Engineer: The target is dephospho-CoA kinase from Bacteroidota: MMIRVGLTGGIGSGKTIIGKMFGLLHIPVFSADNEAKMLLGTNSSVRSRLISIFGPDIYLPNQTIDRKKFASIIFNDQYLLKQVNEIVHPEVHRSFYKWSEKQKAPFVLYEAAILFESGHYRDMDYTILVVADEDTRLGRVVQRDSDTEEQIRQRMANQWTDEQKVKLANFIIQNNGRELIIPQVLEIIKTIKTDG

The starting design is a minibinder of 83 residues: NEDVDDGDSLPETIANVEKLVSLLMKLSKDATPGEKKEMKALLEKISRSKRAKIIFNAKLFEALEKYGDDPDRDPDDPGIFEQ

The two are predicted to dock like this:
């Protein structure tokens, strides 16, 4: 059946760029983070469950979620963040499996920031972890986002460390800016095709 | 880990990098055998120079950020699902 490969990395590691490189090489990529955002606005079960927790005021009159209000509530309450993820993750994963059955490729990628933290890595045939030094990651996010260094460090603190993830990952891609990513991606593709 | 000086000037290195990036961005379409051979040769040459690798990674990441019409880099996105 379809080989399903998890692709992850901490904030600022460059996992999305790595995913695009796989896409150039004809490996289909499913973005769990983008699907999650879409489901907040389109999935009636998710909407109902979020309203029961947060009240209807987290949705705007046009029925889209008030992203800034919602984020401010859950960033100050990790218990609520966990509840939101428990509501959304199963729906994202279900959507991924359905999408993956339609693909024609040697394998597909499930790209997710919290692949290990959510436990969804257990459902993957292989996992790829993109790693980069904390200073490199911080510099990338500060340059690109409007967040302060303190805000970015808080987002990093909500994730497992690279040291924790390396113990579970099948493949590691080093992405500190000095390493070529293409040979690493090609070797992973070759290995998965040989095993499969 | 240690790079070898390949003797190319900075302008030559930039030209080689730009050509490799252009060829790689064609991979979303099938590349010709000649293009694949050229890509391999450029990648090997760039891999031998620390300076070339750094320049290449910067140019490649810039090109990939634009690729795939991933327009929803919203600077106001709080990263809820990255937490």
């Amino acid at each position: 059946m379809m080989i399903r490969v998890g692709l992850t990395g901490g904030i600022g590691s460059g996992k999305t760029i790595i995913g695009k490189m796989f896409g150039l090489l004809h490996i289909p990529v499913f973005s769990a983070d983008n699907e999650a955002k879409m489901l907040l606005g389109t999935n009636s079960s998710v909407r109902s469950r979020l309203i029961s927790i947060f009240g209807p005021d987290i949705y705007l009159p046009n029925q889209t979620i008030d992203r800034k209000k919602f984020a401010s509530i859950i960033f100050n309450d990790q218990y609520l963040l966990k509840q939101v993820n428990e509501i959304v993750h199963p729906e994202v994963h279900r959507s991924f499996y359905k999408w993956s059955e339609k693909q024609k490729a040697p394998f597909v990628l499930y790209e997710a920031a919290i692949l290990f933290e959510s436990g969804h890595y257990r459902d993957m045939d292989y996992t790829i972890l993109v790693v980069a030094d904390e200073d490199t990651r911080l510099g990338r996010v500060v340059q690109r986002d409007s967040d302060t260094e303190e805000q970015i460090r808080q987002r990093m603190a909500n994730q497992w460390t690279d040291e924790q993830k390396v113990k579970l990952a099948n493949f590691i891609i080093q992405n500190n800016g000095r390493e070529l990513i293409i040979p690493q991606v090609l070797e992973i593709i070759k290995t998965i095709k040989t095993d499969g | 880990n240690e790079d070898v000086d390949d003797g190319d000037s900075l302008p030559e290195t930039i030209a080689n990098v730009e050509k490799l990036v252009s060829l790689l961005m064609k991979l979303s379409k099938d590349a010709t055998p000649g293009e694949k051979k050229e890509m391999k040769a450029l990648l090997e040459k760039i891999s031998r120079s620390k300076r070339a690798k750094i320049i290449f990674n910067a140019k490649l990441f810039e090109a990939l950020e634009k690729y795939g019409d991933d327009p929803d880099r919203d600077p106001d996105d709080p990263g809820i699902f990255e937490q």

How does it sit on the target?

Analyst: Every structure and binding effect discussed here is computed, not measured. The binder's helix 1 ends against target L24 and I182. Helix 3 lies along target I17, K20, M21 and the stretch from N175 to I182, where binder N57 hydrogen-bonds to the backbone. An acidic tail follows, pairing with target K37, R67, K68 and R155. Within that tail, I80 rests on target F70, A71 and I74, and F81 fits among target D33, A36, K37, L40 and V88.

Engineer: With that design as the parent, what does D to A at position 30 do?

Analyst: Computed binding stays about the same. D30, in the loop after helix 1, only grazes target H26, and alanine makes no lasting contact, so there seems to be little to lose.

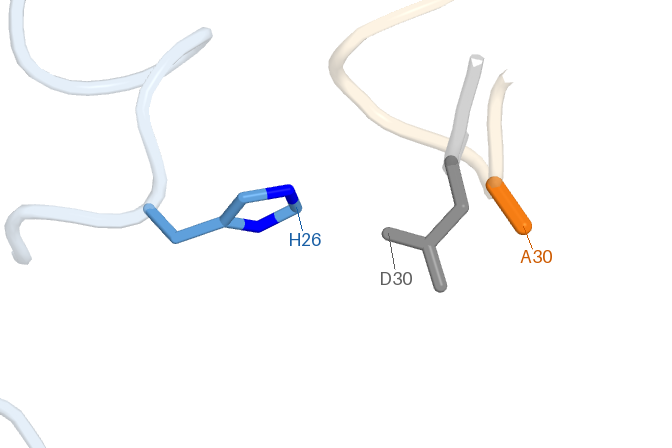
D to A at position 30, with the old side chain in gray, the new one in orange and target H26 in blue. Only one of the repeated predictions is pictured each time, with dashes for its possible hydrogen bonds; the text goes by what most predictions agree on, which may be fewer bonds.

Engineer: What about K to S at position 40, in helix 2?

Analyst: The variant is predicted to bind much like the parent. Neither the long lysine nor the small serine holds on to the target in this pose. Binder P78 slips off target F75 at no apparent cost.

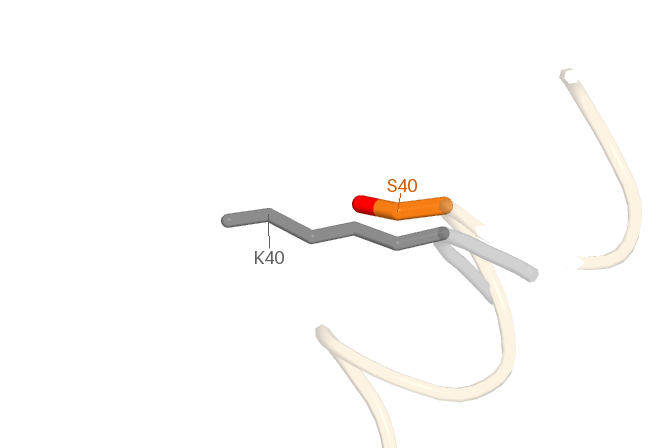
K to S at position 40, with no target residue near enough to draw.

Engineer: And D to E at position 76, in the tail?

Analyst: Predicted binding hardly moves. D76 forms a salt bridge with target K68, which the longer glutamate gives up despite having the same charge. Binder P78 also leaves target F75, so neither contact looks essential.

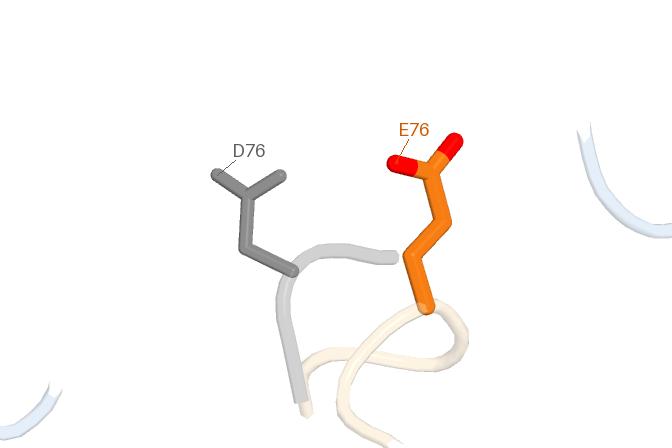
D to E at position 76, with the old binder laid onto the new pose and no target residue within drawing range.

Engineer: Further along the tail, how does F to M at position 81 fare?

Analyst: It leaves computed binding about level. Methionine keeps the ring's contacts with target A36 and V88 but drops D33, K37 and L40, and binder P78 again loses target F75. A flexible hydrophobic side chain apparently fills enough of this site.

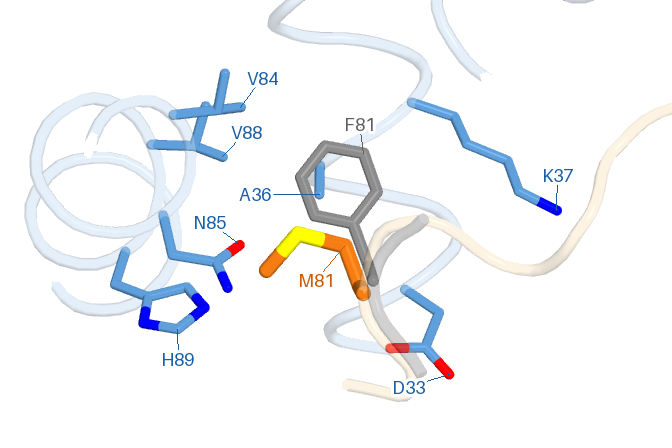
F to M at position 81, among target residues including D33, A36, K37 and V88.

Engineer: What happens with L to V at position 43, in helix 2?

Analyst: Computed binding goes down. Leucine brushes target L180, I182 and P183, while the shorter valine only just reaches L180. Lost reach may be the cause, and valine is also less suited to a helix. In the tail, E82 loses its salt bridge with target R155, although R73 escapes the like charge of target R144.

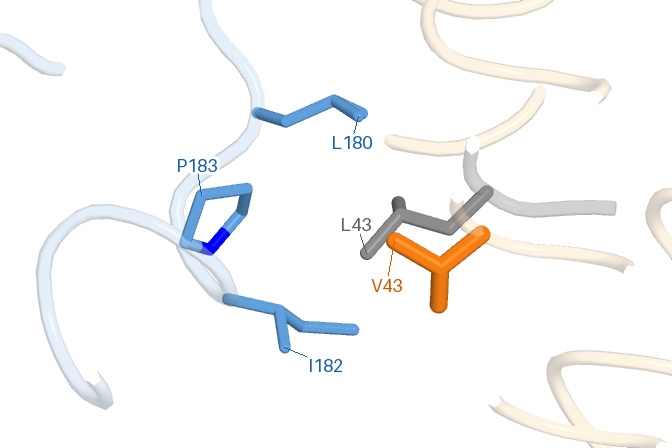
L to V at position 43, beside target L180, I182 and P183.

Engineer: And E to I at position 65, in helix 3?

Analyst: That variant is predicted to bind worse. The backbone hydrogen bond to target K20 survives, and isoleucine adds packing against target I17, so the local contacts don't explain the drop. The bridge from binder E82 to target R155 disappears again, which may contribute.

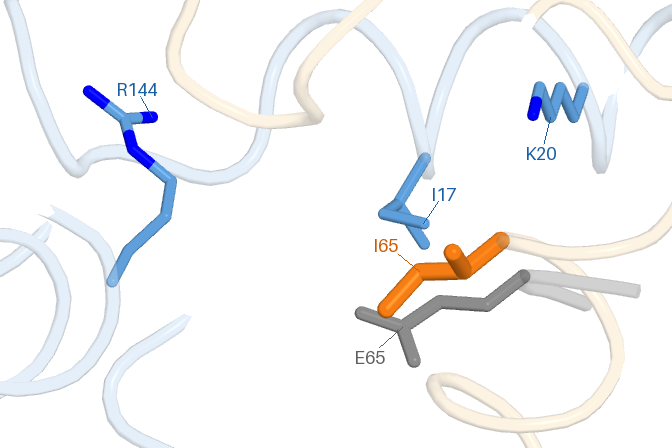
E to I at position 65, with target I17, K20 and R144.

Engineer: What does S to D at position 28 do, in the loop after helix 1?

Analyst: Computed binding goes up, and this variant becomes the parent. Serine only skims target L24 and H26, whereas aspartate forms a salt bridge with target K20. Binder L43 also settles onto target I182. The charge pair plausibly anchors the loop and helps seat helix 2.

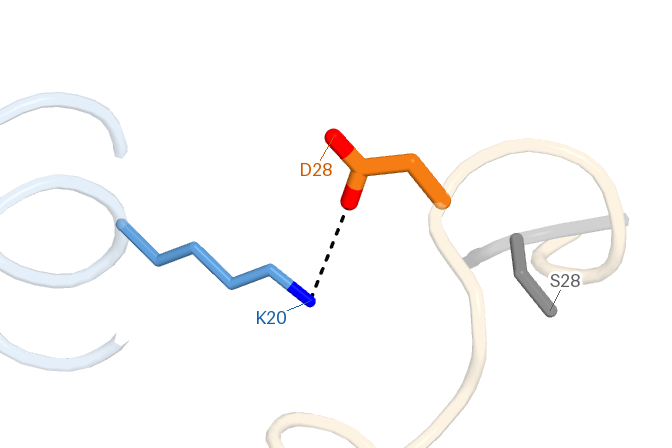
S to D at position 28, with target K20 and the old binder laid onto the new pose.

Engineer: From that parent, what about D to W at position 28?

Analyst: It is predicted to bind far worse, so D28 stays. Tryptophan lies against target L25 and cannot make the salt bridge with target K20. The binder shifts, bringing its L64 onto target M21 and taking its L43 off target I182. The new hydrophobic contacts seem a poor exchange for the charge pair and the pose that goes with it.

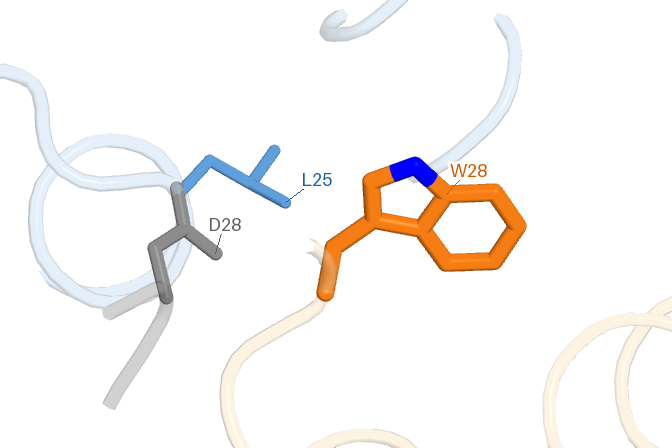
D to W at position 28, with target L25 and the old binder laid onto the new pose.

Engineer: How about M to L at position 39, in helix 2?

Analyst: This substitution brings computed binding down. M39 rests on target L24, but leucine finds no stable partner. The pose changes, with binder E82 leaving target A113 and binder F81 meeting target D33. Both side chains are hydrophobic, so methionine's longer, unbranched shape is probably what matters.

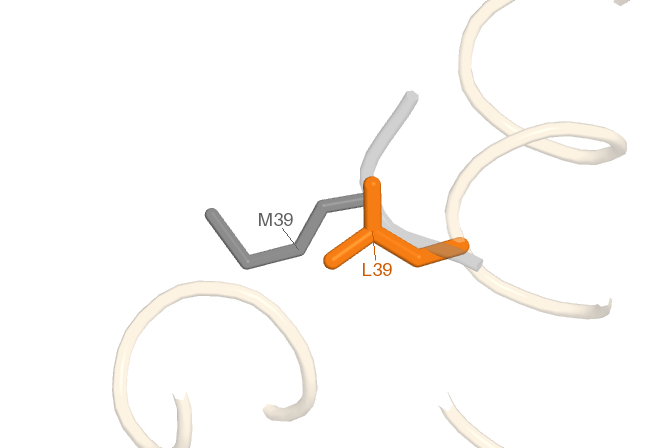
M to L at position 39, with the old binder laid onto the new pose and no target residue near enough to show.

Engineer: And M to F at position 25, at the end of helix 1?

Analyst: The variant is predicted to bind better and becomes the parent, carrying F25 along with D28. Methionine makes only glancing contact with target I17, while phenylalanine packs against it. A broad, rigid ring likely covers that hydrophobic side chain more fully. Binder P75 and D76 also gain hydrogen bonds to target S146, so the benefit may not be wholly local.

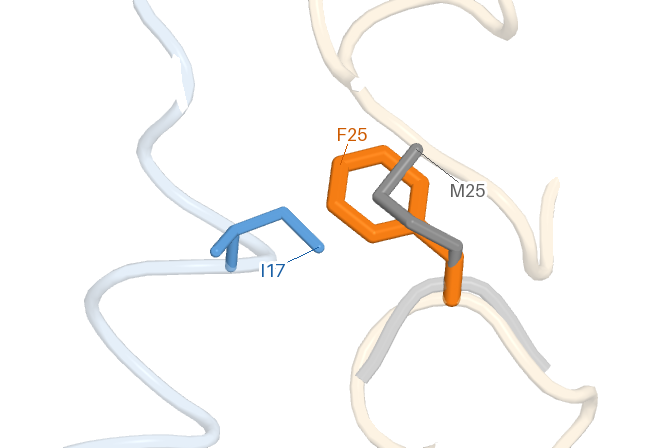
M to F at position 25, next to target I17.

Engineer: What comes of L to M at position 64, in helix 3?

Analyst: There is no real change in predicted binding. In this parent L64 lies against target R140, and methionine does the same, so either seems to serve. Elsewhere, binder L60 meets target I17 and binder D74 pairs with target R67, while binder D69 loses a hydrogen bond to the backbone of target G12.

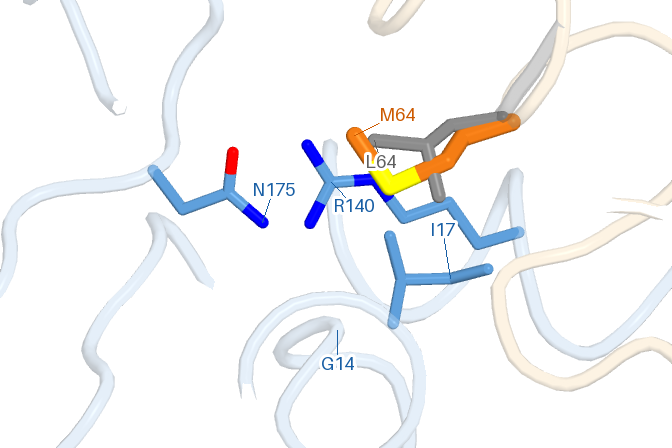
L to M at position 64, with target G14, I17, R140 and N175.

Engineer: What does K to S at position 40 do in this parent?

Analyst: Computed binding again holds steady. Here the lysine does lean on target L24, and serine replaces that packing with a hydrogen bond to the same residue's backbone. The trade appears roughly even.

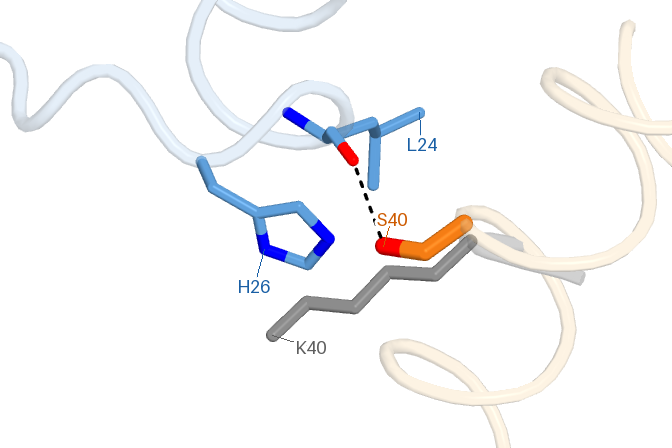
K to S at position 40, near target L24 and H26.

Engineer: And K to I at position 36, in the same helix?

Analyst: The two are predicted to bind about equally. Both side chains merely graze target L24. Extra hydrophobicity presumably offers little when it brings no closer packing. In the tail, D74 gains a salt bridge with target R67 and E82 loses one with target R144.

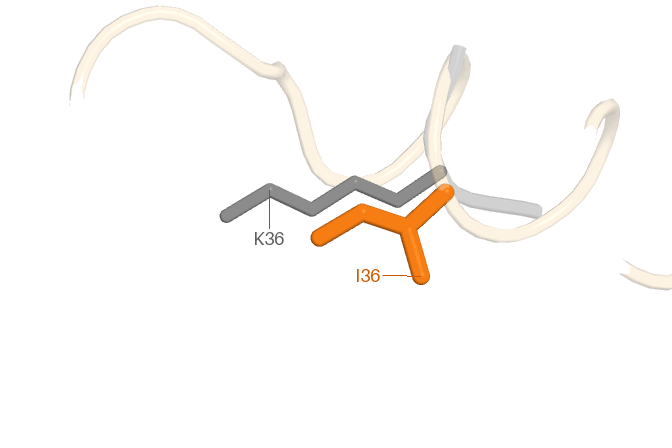
K to I at position 36, with no target residue close enough to appear.

Engineer: How does K to R at position 50 fare, in helix 3?

Analyst: Predicted binding is essentially unchanged. Lysine has no persistent contact, and arginine keeps the charge while just reaching target L180. The position looks peripheral.

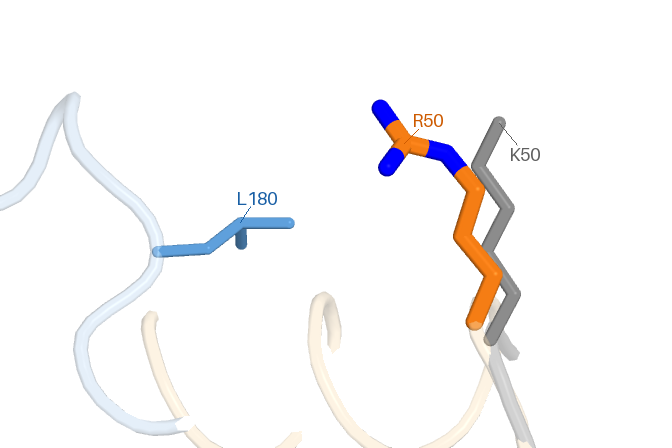
K to R at position 50, beside target L180.

Engineer: What about F to S at position 61, also in helix 3?

Analyst: Computed binding remains close to the parent's. The ring sits against target G177, which serine scarcely reaches, so that packing seems to contribute little. Binder D74 pairs with target R67, and the hydrogen bonds from binder P75 and D76 to target S146 vanish. This suggests that those bonds are not the main benefit of F25.

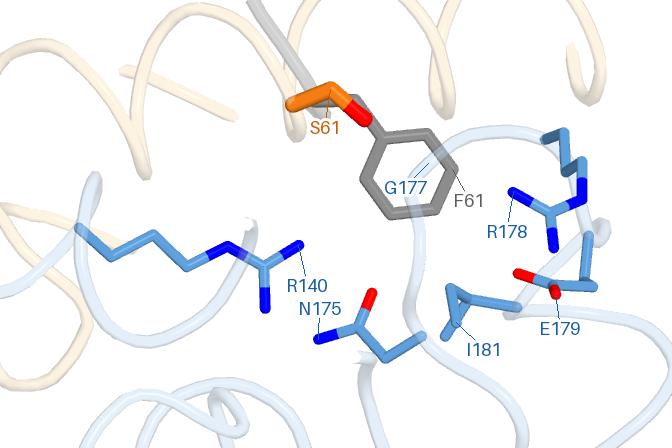
F to S at position 61, with target residues including R140, N175, G177 and I181.

Engineer: And E to L at position 44, in helix 2?

Analyst: It makes little difference to predicted binding. A faint contact with target H26 gives way to a faint one with target L25, probably too distant to bury the leucine. Binder E82 loses its bridge to target R144 without evident penalty.

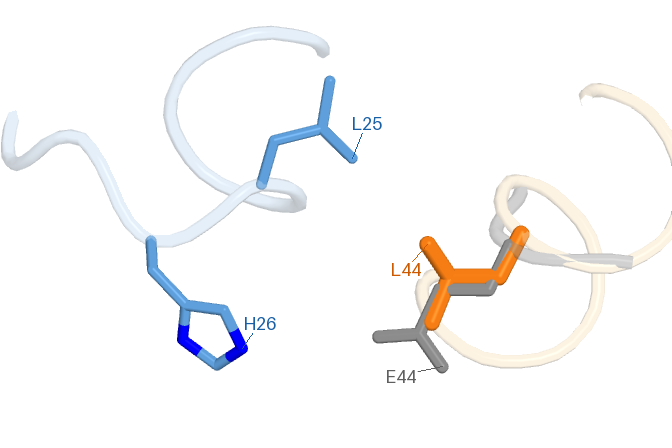
E to L at position 44, near target L25 and H26.

Engineer: What does F to D at position 61 do?

Analyst: The variant is predicted to bind about as well as the parent, which stays in place. Aspartate keeps the contact with target G177 and adds a salt bridge to target R140. Binder D74 also pairs with target R67, while binder E82 parts from target R144. The new pairing may only repay the cost of taking the charges out of water. With phenylalanine, serine and aspartate all comparable, this position looks permissive.

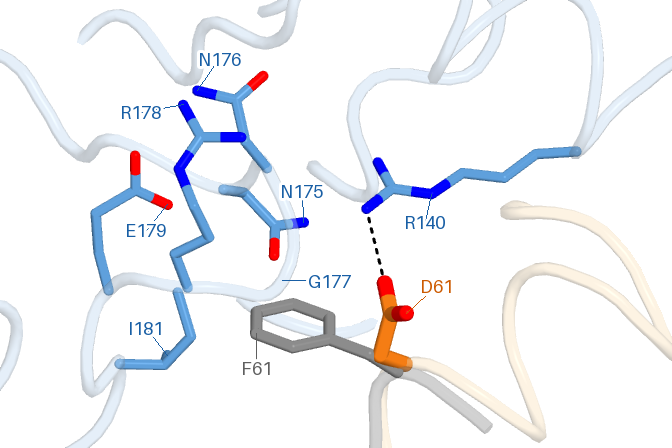
F to D at position 61, with target residues including R140, N175, G177 and E179.

Engineer: Which design comes out best overall?

Analyst: The one with S to D at position 28 and M to F at position 25: NEDVDDGDSLPETIANVEKLVSLLFKLDKDATPGEKKEMKALLEKISRSKRAKIIFNAKLFEALEKYGDDPDRDPDDPGIFEQ

It is predicted to bind far better than the starting design, and its interface is modelled with confidence. Several unchanged residues have new partners too. Binder L43 now packs against target L24, L25 and I182, binder D72 joins D28 at target K20, and binder D69 hydrogen-bonds to the backbone of target G12 and G14.

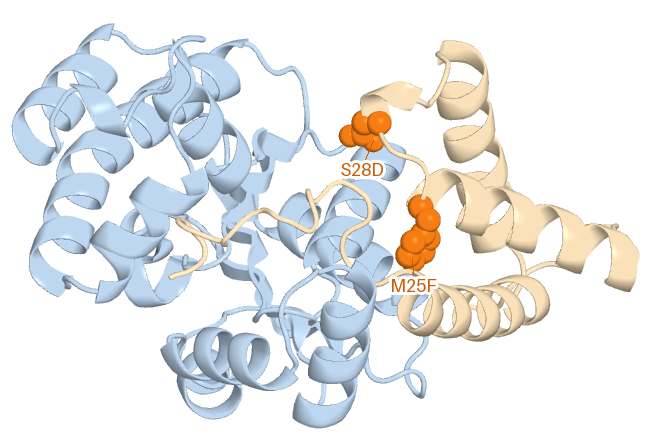
The whole final complex, with the target in pale blue, the binder in pale orange and the substituted side chains F25 and D28 as orange spheres.

Engineer: So what does this target want from a binder?

Analyst: The predictions favor aspartate at binder position 28 to pair with target K20, and an aromatic ring at 25 to cover target I17. They also favor hydrophobic side chains with enough reach on helix 2: methionine at 39 for target L24, and leucine at 43 for the patch around target I182.

Binder F56, N57, D69 and I80 also carry the modelled interface, though no substitution tests them. Position 81 accepts phenylalanine or methionine in the starting design. The bridge from binder E82 to target R155 may be worth preserving, since both variants that lose it are predicted to bind worse.

The predictions argue against tryptophan at 28, leucine at 39, valine at 43 and isoleucine in place of glutamate at 65. They show little to gain from the substitutions at 30, 36, 40, 44, 50, 61, 64 and 76, even where one adds a salt bridge. What they favor most clearly is matched charge and close hydrophobic packing along the target helix that bears I17, K20 and L24.